The surface this binder covers runs from a helix rich in isoleucine and arginine, across a short strand, to a helical stretch lined with acidic side chains. It belongs to a nucleotidyltransferase domain-containing protein from Actinomycetota, and its partner is a 68-residue minibinder. Every structure and binding effect described here is computed, not measured.

The target: MRRIKSSGSAKIISLDTKALREELEKMAGQLADQRDEVKAVYLIGSLARGDHTGFSDADILIILRDSDLNPIERIRTYIPYFDLPVGVDLLVYCDDEFNEILAQGNPMVEKMIRERQQLA

The starting binder: MEIREYTSEGYRFRFVKDEDGWDISEIVKDEEGKEIAKQITEEPYKSPQSLKAIVMQLVAYKKVLERR

In silico complex, binder last:
């Protein structure tokens, strides 16, 4: 006989999309302020579309003006700015890398452009 | 002790996982046509990001790098 009457914790998990978005904007702003190479930071994926499930990862797209780092080094450098109770996936491209794959008509890149919401 | 390889747009990457994380290499041919592995990671990679997402970023990176 288990009753989940104190479902306040469950409500917080499923209902705090606005709080999560506000935290992401704060974190992205700090990143852009502290890292001159950052051109823009976007929310993408299910959270940007609004079709997420309870504990969906936060998908973040970071566009850099330029970088000497390879993609693995970039992720390692920027992930500490996003300390969240949900998982965080970073996609990091230099501007010319993103433009390259966009010019080739990549459907995933086209979807990212359609759904992205700027955070910083 | 897990090994995965991905080929995308002519680029070939090898991912080797053990208890410390993933070592990532690109498989290329040297001047004599022999296959060699060029290590990309300096330390084991532990992020939960999917390997396909990493490959997509690596491919874009390589394409631009090779055009410069």
């Amino acid at each position: 006989m288990r009753r989940i009457k104190s479902s306040g914790s469950a409500k917080i998990i499923s209902l705090d999309t606005k709080a999560l978005r506000e935290e992401l904007e704060k974190m992205a702003g700090q990143l852009a302020d502290q890292r001159d190479e950052v051109k823009a930071v976007y929310l993408i994926g299910s959270l940007a579309r609004g079709d997420h499930t309870g504990f969906s990862d936060a998908d973040i797209l970071i566009i850099l003006r330029d970088s000497d780092l390879n993609p693995i080094e970039r992720i390692r450098t920027y992930i500490p700015y996003f300390d969240l109770p949900v998982g965080v996936d970073l996609l990091v491209y230099c501007d010319d890398e993103f433009n390259e794959i966009l010019a080739q008509g990549n459907p995933m890149v086209e979807k990212m452009i359609r759904e992205r919401q700027q955070l910083a | 002790m897990e090994i995965r390889e991905y080929t995308s747009e002519g680029y070939r990457f090898r991912f080797v996982k053990d208890e410390d994380g993933w070592d990532i290499s690109e498989i290329v041919k040297d001047e004599e046509g022999k296959e060699i592995a060029k290590q990309i990671t300096e330390e084991p990679y532990k992020s939960p990001q999917s390997l396909k997402a990493i490959v997509m970023q690596l491919v874009a990176y390589k394409k631009v790098l090779e055009r410069r």

At the outset, a long binder loop lies along the target's Asn70, Ile72, Ile75 and Arg76. The binder's helix crosses the target's Pro71, Leu91 and Tyr93 and ends beside Asp96 and Glu100. Each variant swaps binder residues in the best design so far, called the reference.

Binding to the target under Tyr45Arg is predicted to be impaired. This loop tyrosine rests against the target's Ile72 and Ile75, whereas arginine leaves them and brings a positive charge near the target's Arg76. The binder's Glu43 and Pro44 also lose their backbone hydrogen bonds to Arg76. Repulsion and lost hydrophobic contact probably both contribute.

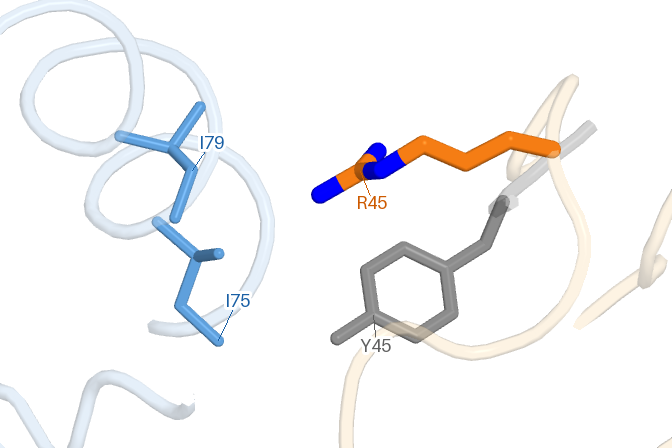
Tyr45Arg beside target Ile75 and Ile79, with the old binder overlaid on the new pose, the old side chain gray, the new one orange and target residues blue. Here and below, any dashes link polar atoms that lie close in one sampled model; the text goes by what most predictions agree on, which may be fewer bonds.

For the variant with Ala60Phe, Tyr61Asp and Arg68Leu, the computed verdict is strongly detrimental. In the binder's helix, Phe60 gains the target's Phe98, Ile101 and Met108, but Asp61 loses its Asn70. At the binder's tip, Leu68 gives up the salt bridge to target Asp96, and neighboring Arg67 loses its bridge to Glu100. The added hydrophobic contact seems not to repay these losses.

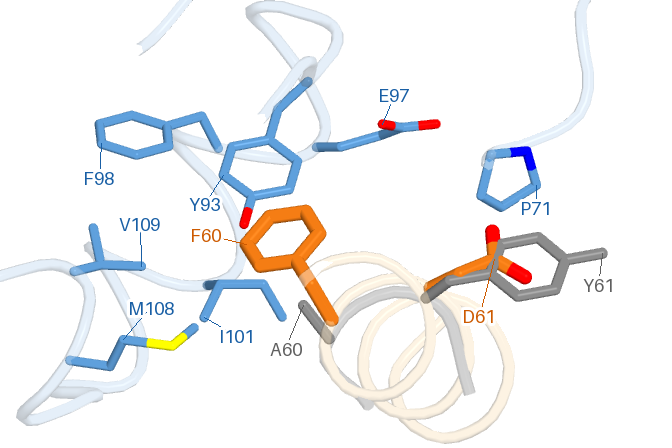
Ala60Phe and Tyr61Asp near target Pro71, Tyr93, Phe98 and Met108, with the old binder overlaid on the new pose.

Against the reference, Tyr45Trp with Pro48Arg and Arg67Gln likely ties on predicted binding. Trp45 keeps the target's isoleucines and adds Arg76, Arg48 pairs with target Asp57, and Gln67 trades the salt bridge with target Glu100 for a hydrogen bond. Gains and losses may cancel, or each may be small. Ties are not carried forward.

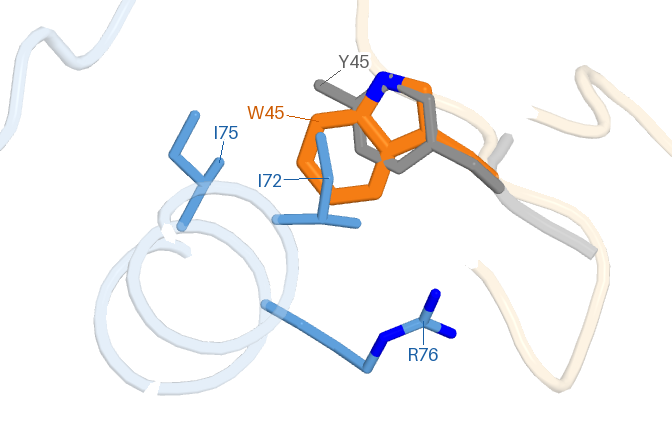
Tyr45Trp with target Ile72, Ile75 and Arg76.

Given Ile40Leu, modelled binding stays level. This loop position exchanges a backbone hydrogen bond to the target's Asn70 for contact with its Ile72, apparently an even trade between similar side chains.

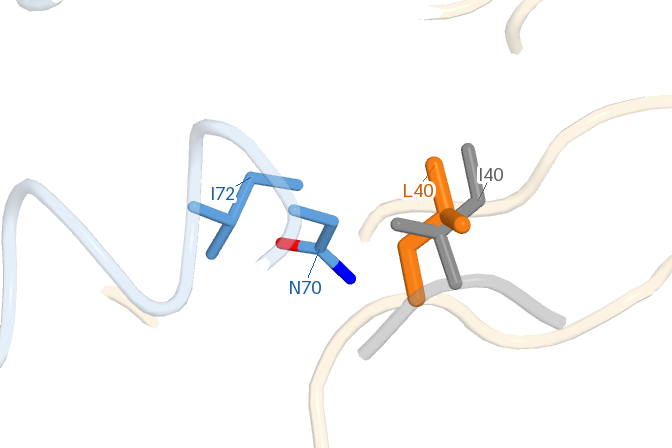
Ile40Leu with target Asn70 and Ile72.

If Glu9Gln, Ile40Leu and Tyr61Trp go ahead, the reference is expected to be outperformed as a binder. Loop residue 9 goes from grazing the target's Gln104 to hydrogen bonding with it. Trp61 lays a larger ring on the target's Asn70 and Pro71, and Leu40 this time keeps the backbone bond to Asn70. Since Ile40Leu tied alone, the other swaps are likelier sources of the gain. All three enter the reference.

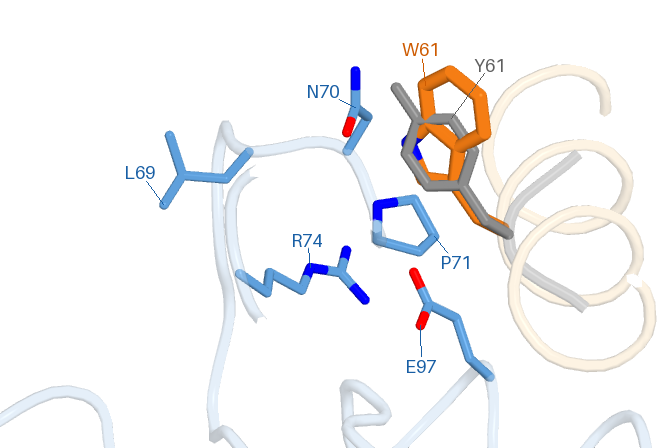
Tyr61Trp with target Leu69, Asn70, Pro71, Arg74 and Glu97.

With Lys38Val, Tyr45Phe and Glu66Asp, the modelled binder appears to hold the target more tightly. Phe45 covers the target's Ile72 and Ile75 as tyrosine did, suggesting the hydroxyl is dispensable. Binder positions 38, in a strand, and 66, in the helix, have no lasting contact with the target before or after. The contacts do not explain the gain, but all three swaps are kept.

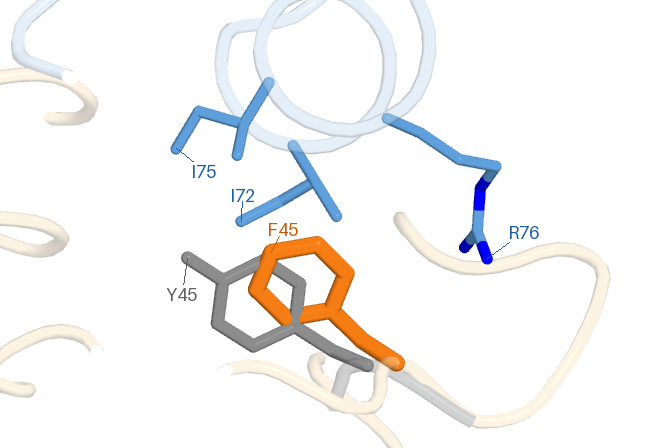
Tyr45Phe with target Ile72, Ile75 and Arg76.

Under Gln49His, Ile54Met and Arg67Lys, predicted binding is preserved. His49, in the loop, stays against target Asp89 while its hydrogen bond moves from the backbone of Leu90 to that of Val88. In the helix, Met54 makes fuller contact with target Ile72, and Lys67 retains the salt bridge to Glu100. Much the same chemistry remains, and the reference stands.

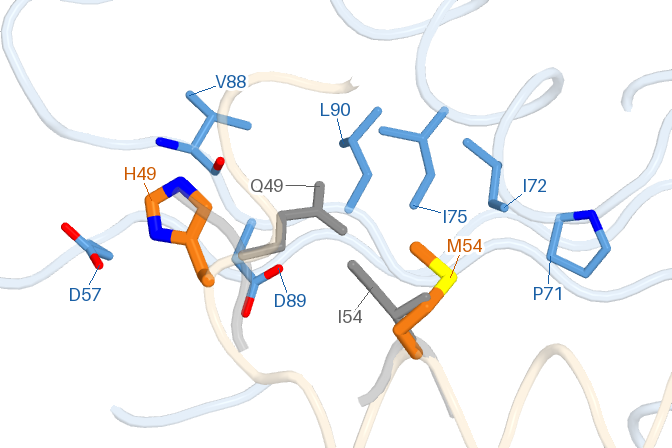
Gln49His and Ile54Met near target Ile72, Val88, Asp89 and Leu90.

The combination of Gln57Lys, Ala60Leu and Trp61Phe is computed to be severely detrimental. The binder's Gln57 nestles among the target's Pro71, Leu91 and Tyr93 and hydrogen bonds to the Val92 backbone. Lysine keeps only Leu91, although it finds a salt bridge with Asp89. Leu60 merely brushes target Tyr93, where alanine sat snugly, while Phe61 keeps tryptophan's partners and adds target Glu97. The binder's Gln9 and Lys63 also lose their bonds to target Gln104 and Glu100. Losing Gln57 is a plausible main cause, though it is not isolated.

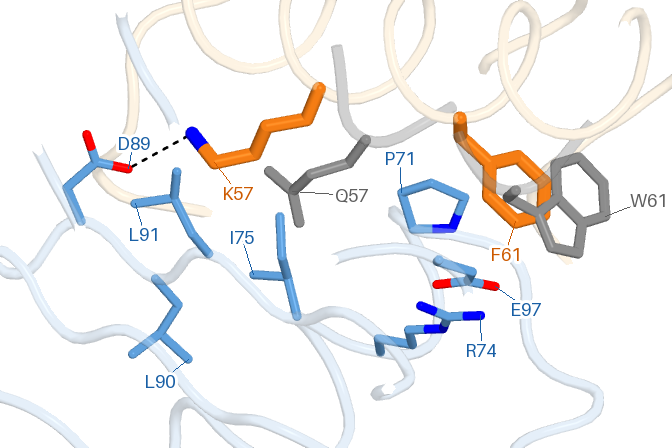
Gln57Lys and Trp61Phe near target Pro71, Asp89, Leu91 and Glu97.

Set against the reference, Ala53Ile is predicted to tie. The larger helix side chain settles onto the target's Leu91, which alanine scarcely reaches, yet the extra contact brings no evident benefit.

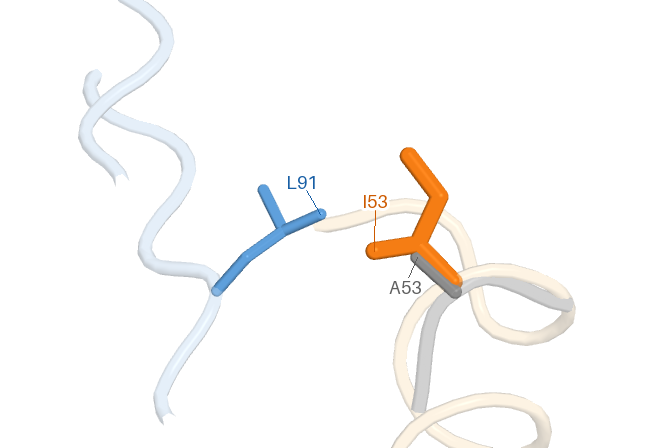
Ala53Ile with target Leu91.

Given Glu43Asp, Gln57Leu and Trp61Ser, computed binding drops sharply. Asp43 keeps the backbone bond to target Arg76. Leu57 still touches the target's Pro71 and Tyr93, but loses Leu91 and has no amide to bond with Val92. Ser61 gives up target Asn70 and hydrogen bonds to Glu97. Both the missing amide and the missing ring could be costly.

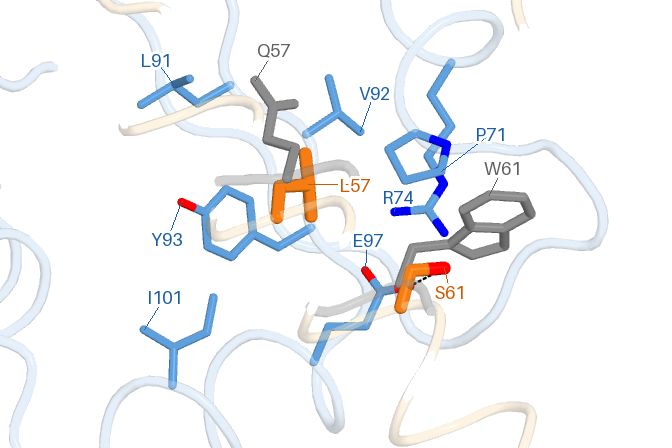
Gln57Leu and Trp61Ser near target Pro71, Val92, Tyr93 and Glu97.

If Pro48Lys goes in, the reference is expected to be matched. The loop proline only skims the target's Val88 and Asp89, and lysine finds no stable partner, so this position seems to contribute little.

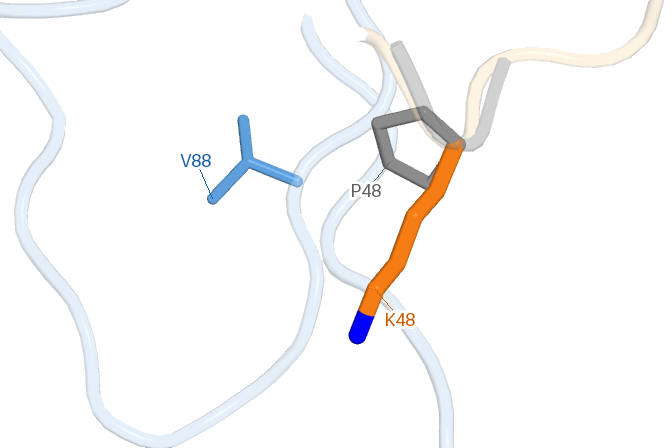
Pro48Lys with target Val88.

With Gln49Thr, Met56Trp and Trp61Arg, the binder is predicted to bind less tightly. Thr49 keeps glutamine's contacts and adds a hydrogen bond to target Asp89, and Trp56 leans on target Met108 where methionine makes only glancing contacts. Arg61 still covers the target's Asn70 and Pro71 and reaches Glu97, but it also lies near Arg74. That repulsion may outweigh the additions.

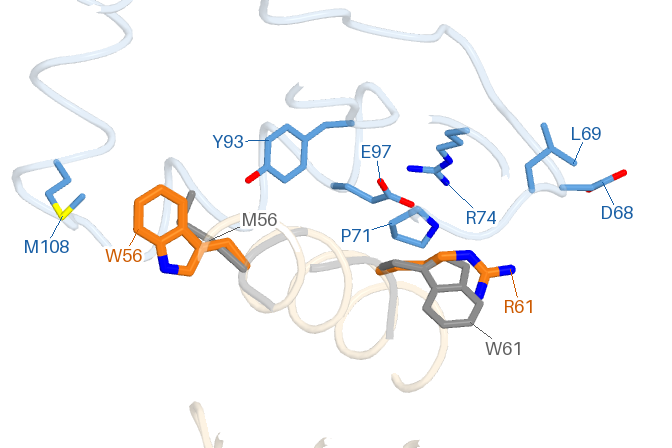
Trp61Arg and Met56Trp near target Pro71, Arg74, Glu97 and Met108.

For Gln49Arg, Ala53Thr and Arg67His, the computed verdict is inconsequential. Arg49 trades the hydrogen bond to target Leu90 for salt bridges with Asp57, Asp59 and Asp89. Thr53, like alanine, hardly meets the target, and His67 lets go of its Glu100. Exposed salt bridges often yield little because water competes for the charges, which may apply here.

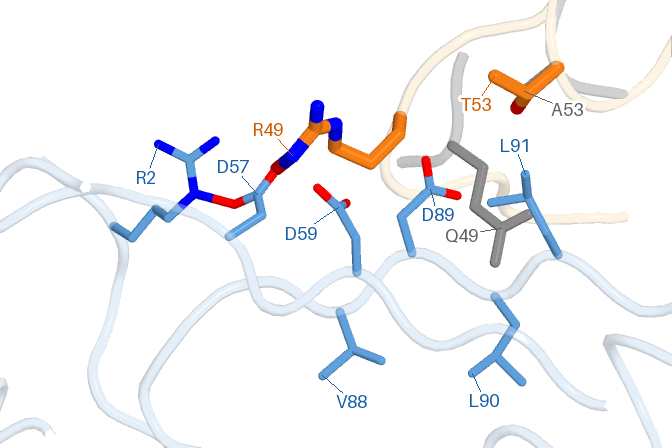
Gln49Arg and Ala53Thr near target Asp57, Asp59, Asp89 and Leu91.

Against the reference, Ser47Tyr likely wins on predicted binding. The loop serine has no steady partner, while tyrosine stretches onto the target's Arg76 and Ile79. An aromatic ring suits both arginine's flat charged group and isoleucine's hydrocarbon. Nearby, the binder's Gln49 and Ser50 gain hydrogen bonds to target Val88 and Asp89, and its Ile54 meets target Ile75, suggesting a better-seated loop. Tyr47 joins the reference.

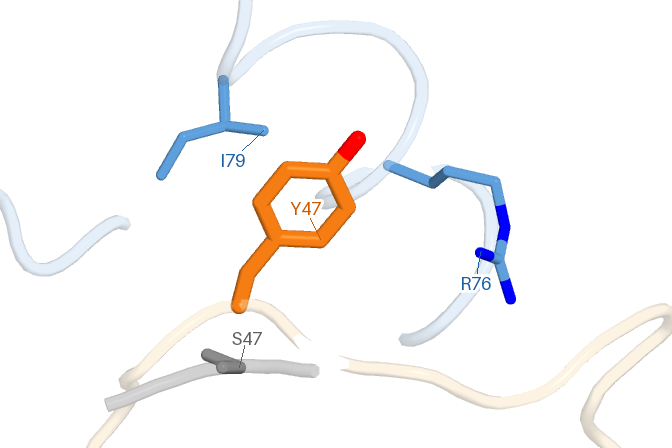
Ser47Tyr with target Arg76 and Ile79.

With Gln9Gly, Leu40Val and Met56Ser in place, modelled binding drops. Gly9 loses the hydrogen bond to target Gln104, Val40 keeps the backbone bond to Asn70, and Ser56 replaces contact with target Met108 by a hydrogen bond to Tyr93. The binder's Glu42, Ile54 and Leu58 also lose contacts along the target's isoleucine-rich helix, so the cost may be spread widely.

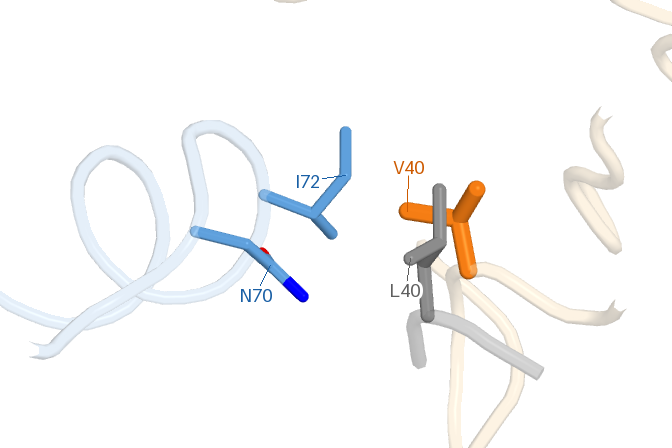
Leu40Val with target Asn70 and Ile72.

If Leu40Phe, Glu43Lys and Ala53Glu go ahead, the reference is expected to remain the better binder. Phe40 loses the backbone bond to target Asn70. Lys43 keeps its backbone bond to target Arg76 but forfeits the salt bridge. Glu53 reaches target Leu91 while placing a negative charge near Asp89. Each swap carries a plausible penalty.

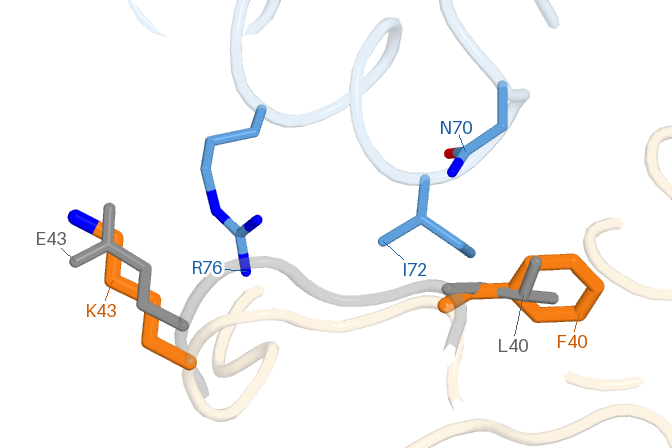
Leu40Phe and Glu43Lys with target Asn70, Ile72 and Arg76.

With Tyr47Met, Ala53Phe and Val64His, the modelled binder appears to grip less tightly. Phe53 gains the target's Leu91 and Met108, and His64 keeps valine's contacts with target Asp96 and Glu97 while hydrogen bonding to Glu100. Met47, however, abandons the target's Arg76 and Ile79, and the binder's Gln9 and Gln49 lose their bonds to Gln104 and Val88. Since Tyr47 helped by itself, its removal is the likeliest cause.

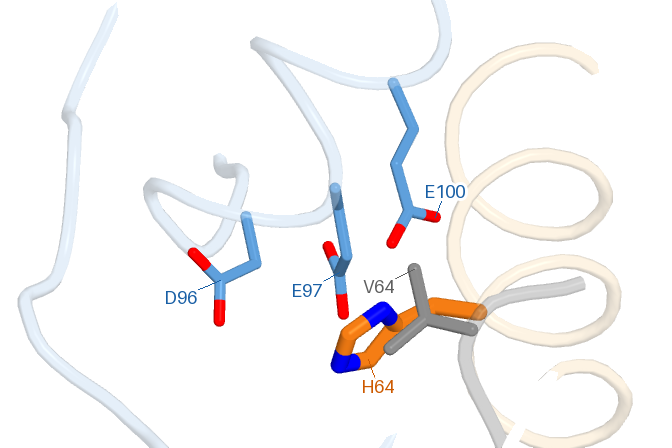
Val64His with target Asp96, Glu97 and Glu100.

The best design overall is therefore the Ser47Tyr variant, which also carries Glu9Gln, Lys38Val, Ile40Leu, Tyr45Phe, Tyr61Trp and Glu66Asp. It is predicted to bind far better than the start, with a confidently modelled interface.

Its sequence: MEIREYTSQGYRFRFVKDEDGWDISEIVKDEEGKEIAVQLTEEPFKYPQSLKAIVMQLVAWKKVLDRR

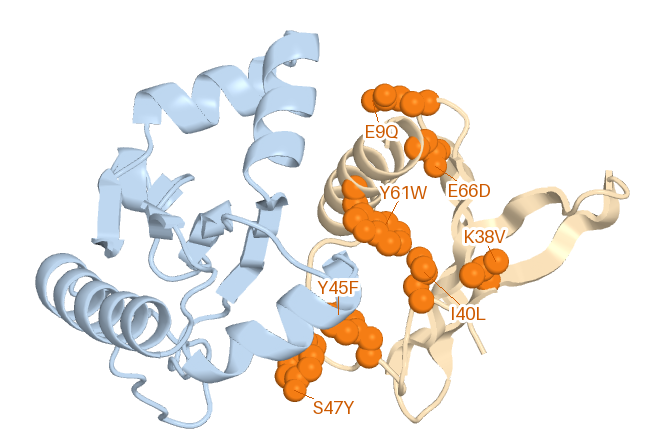
The final complex, with the target pale blue, the binder pale orange and side chains that differ from the start as orange spheres.

In the binder's long loop, the predictions favor aromatic side chains: phenylalanine at 45 over the target's Ile72 and Ile75, and tyrosine at 47 over Arg76 and Ile79, the only gain traced to a single swap. Backbone hydrogen bonds to the target's Asn70 and Arg76, and a salt bridge from the binder's Glu43, support them.

In the binder's helix, they favor glutamine at 57 to bond with the backbone of the target's strand, a small alanine at 60 against Tyr93, and tryptophan at 61 over Pro71. Around these, the binder's Met56 meets target Met108, Gln9 bonds to Gln104, and Arg68 pairs with Asp96. These preferences are less certain because they come from grouped swaps. Binder positions 48 and 67 look tolerant.

The predictions argue against positive charge at binder positions 43, 45 and 61, near the target's arginines, against negative charge at 53, near its Asp89, and against giving up Gln57 or Tyr47 for extra contacts elsewhere.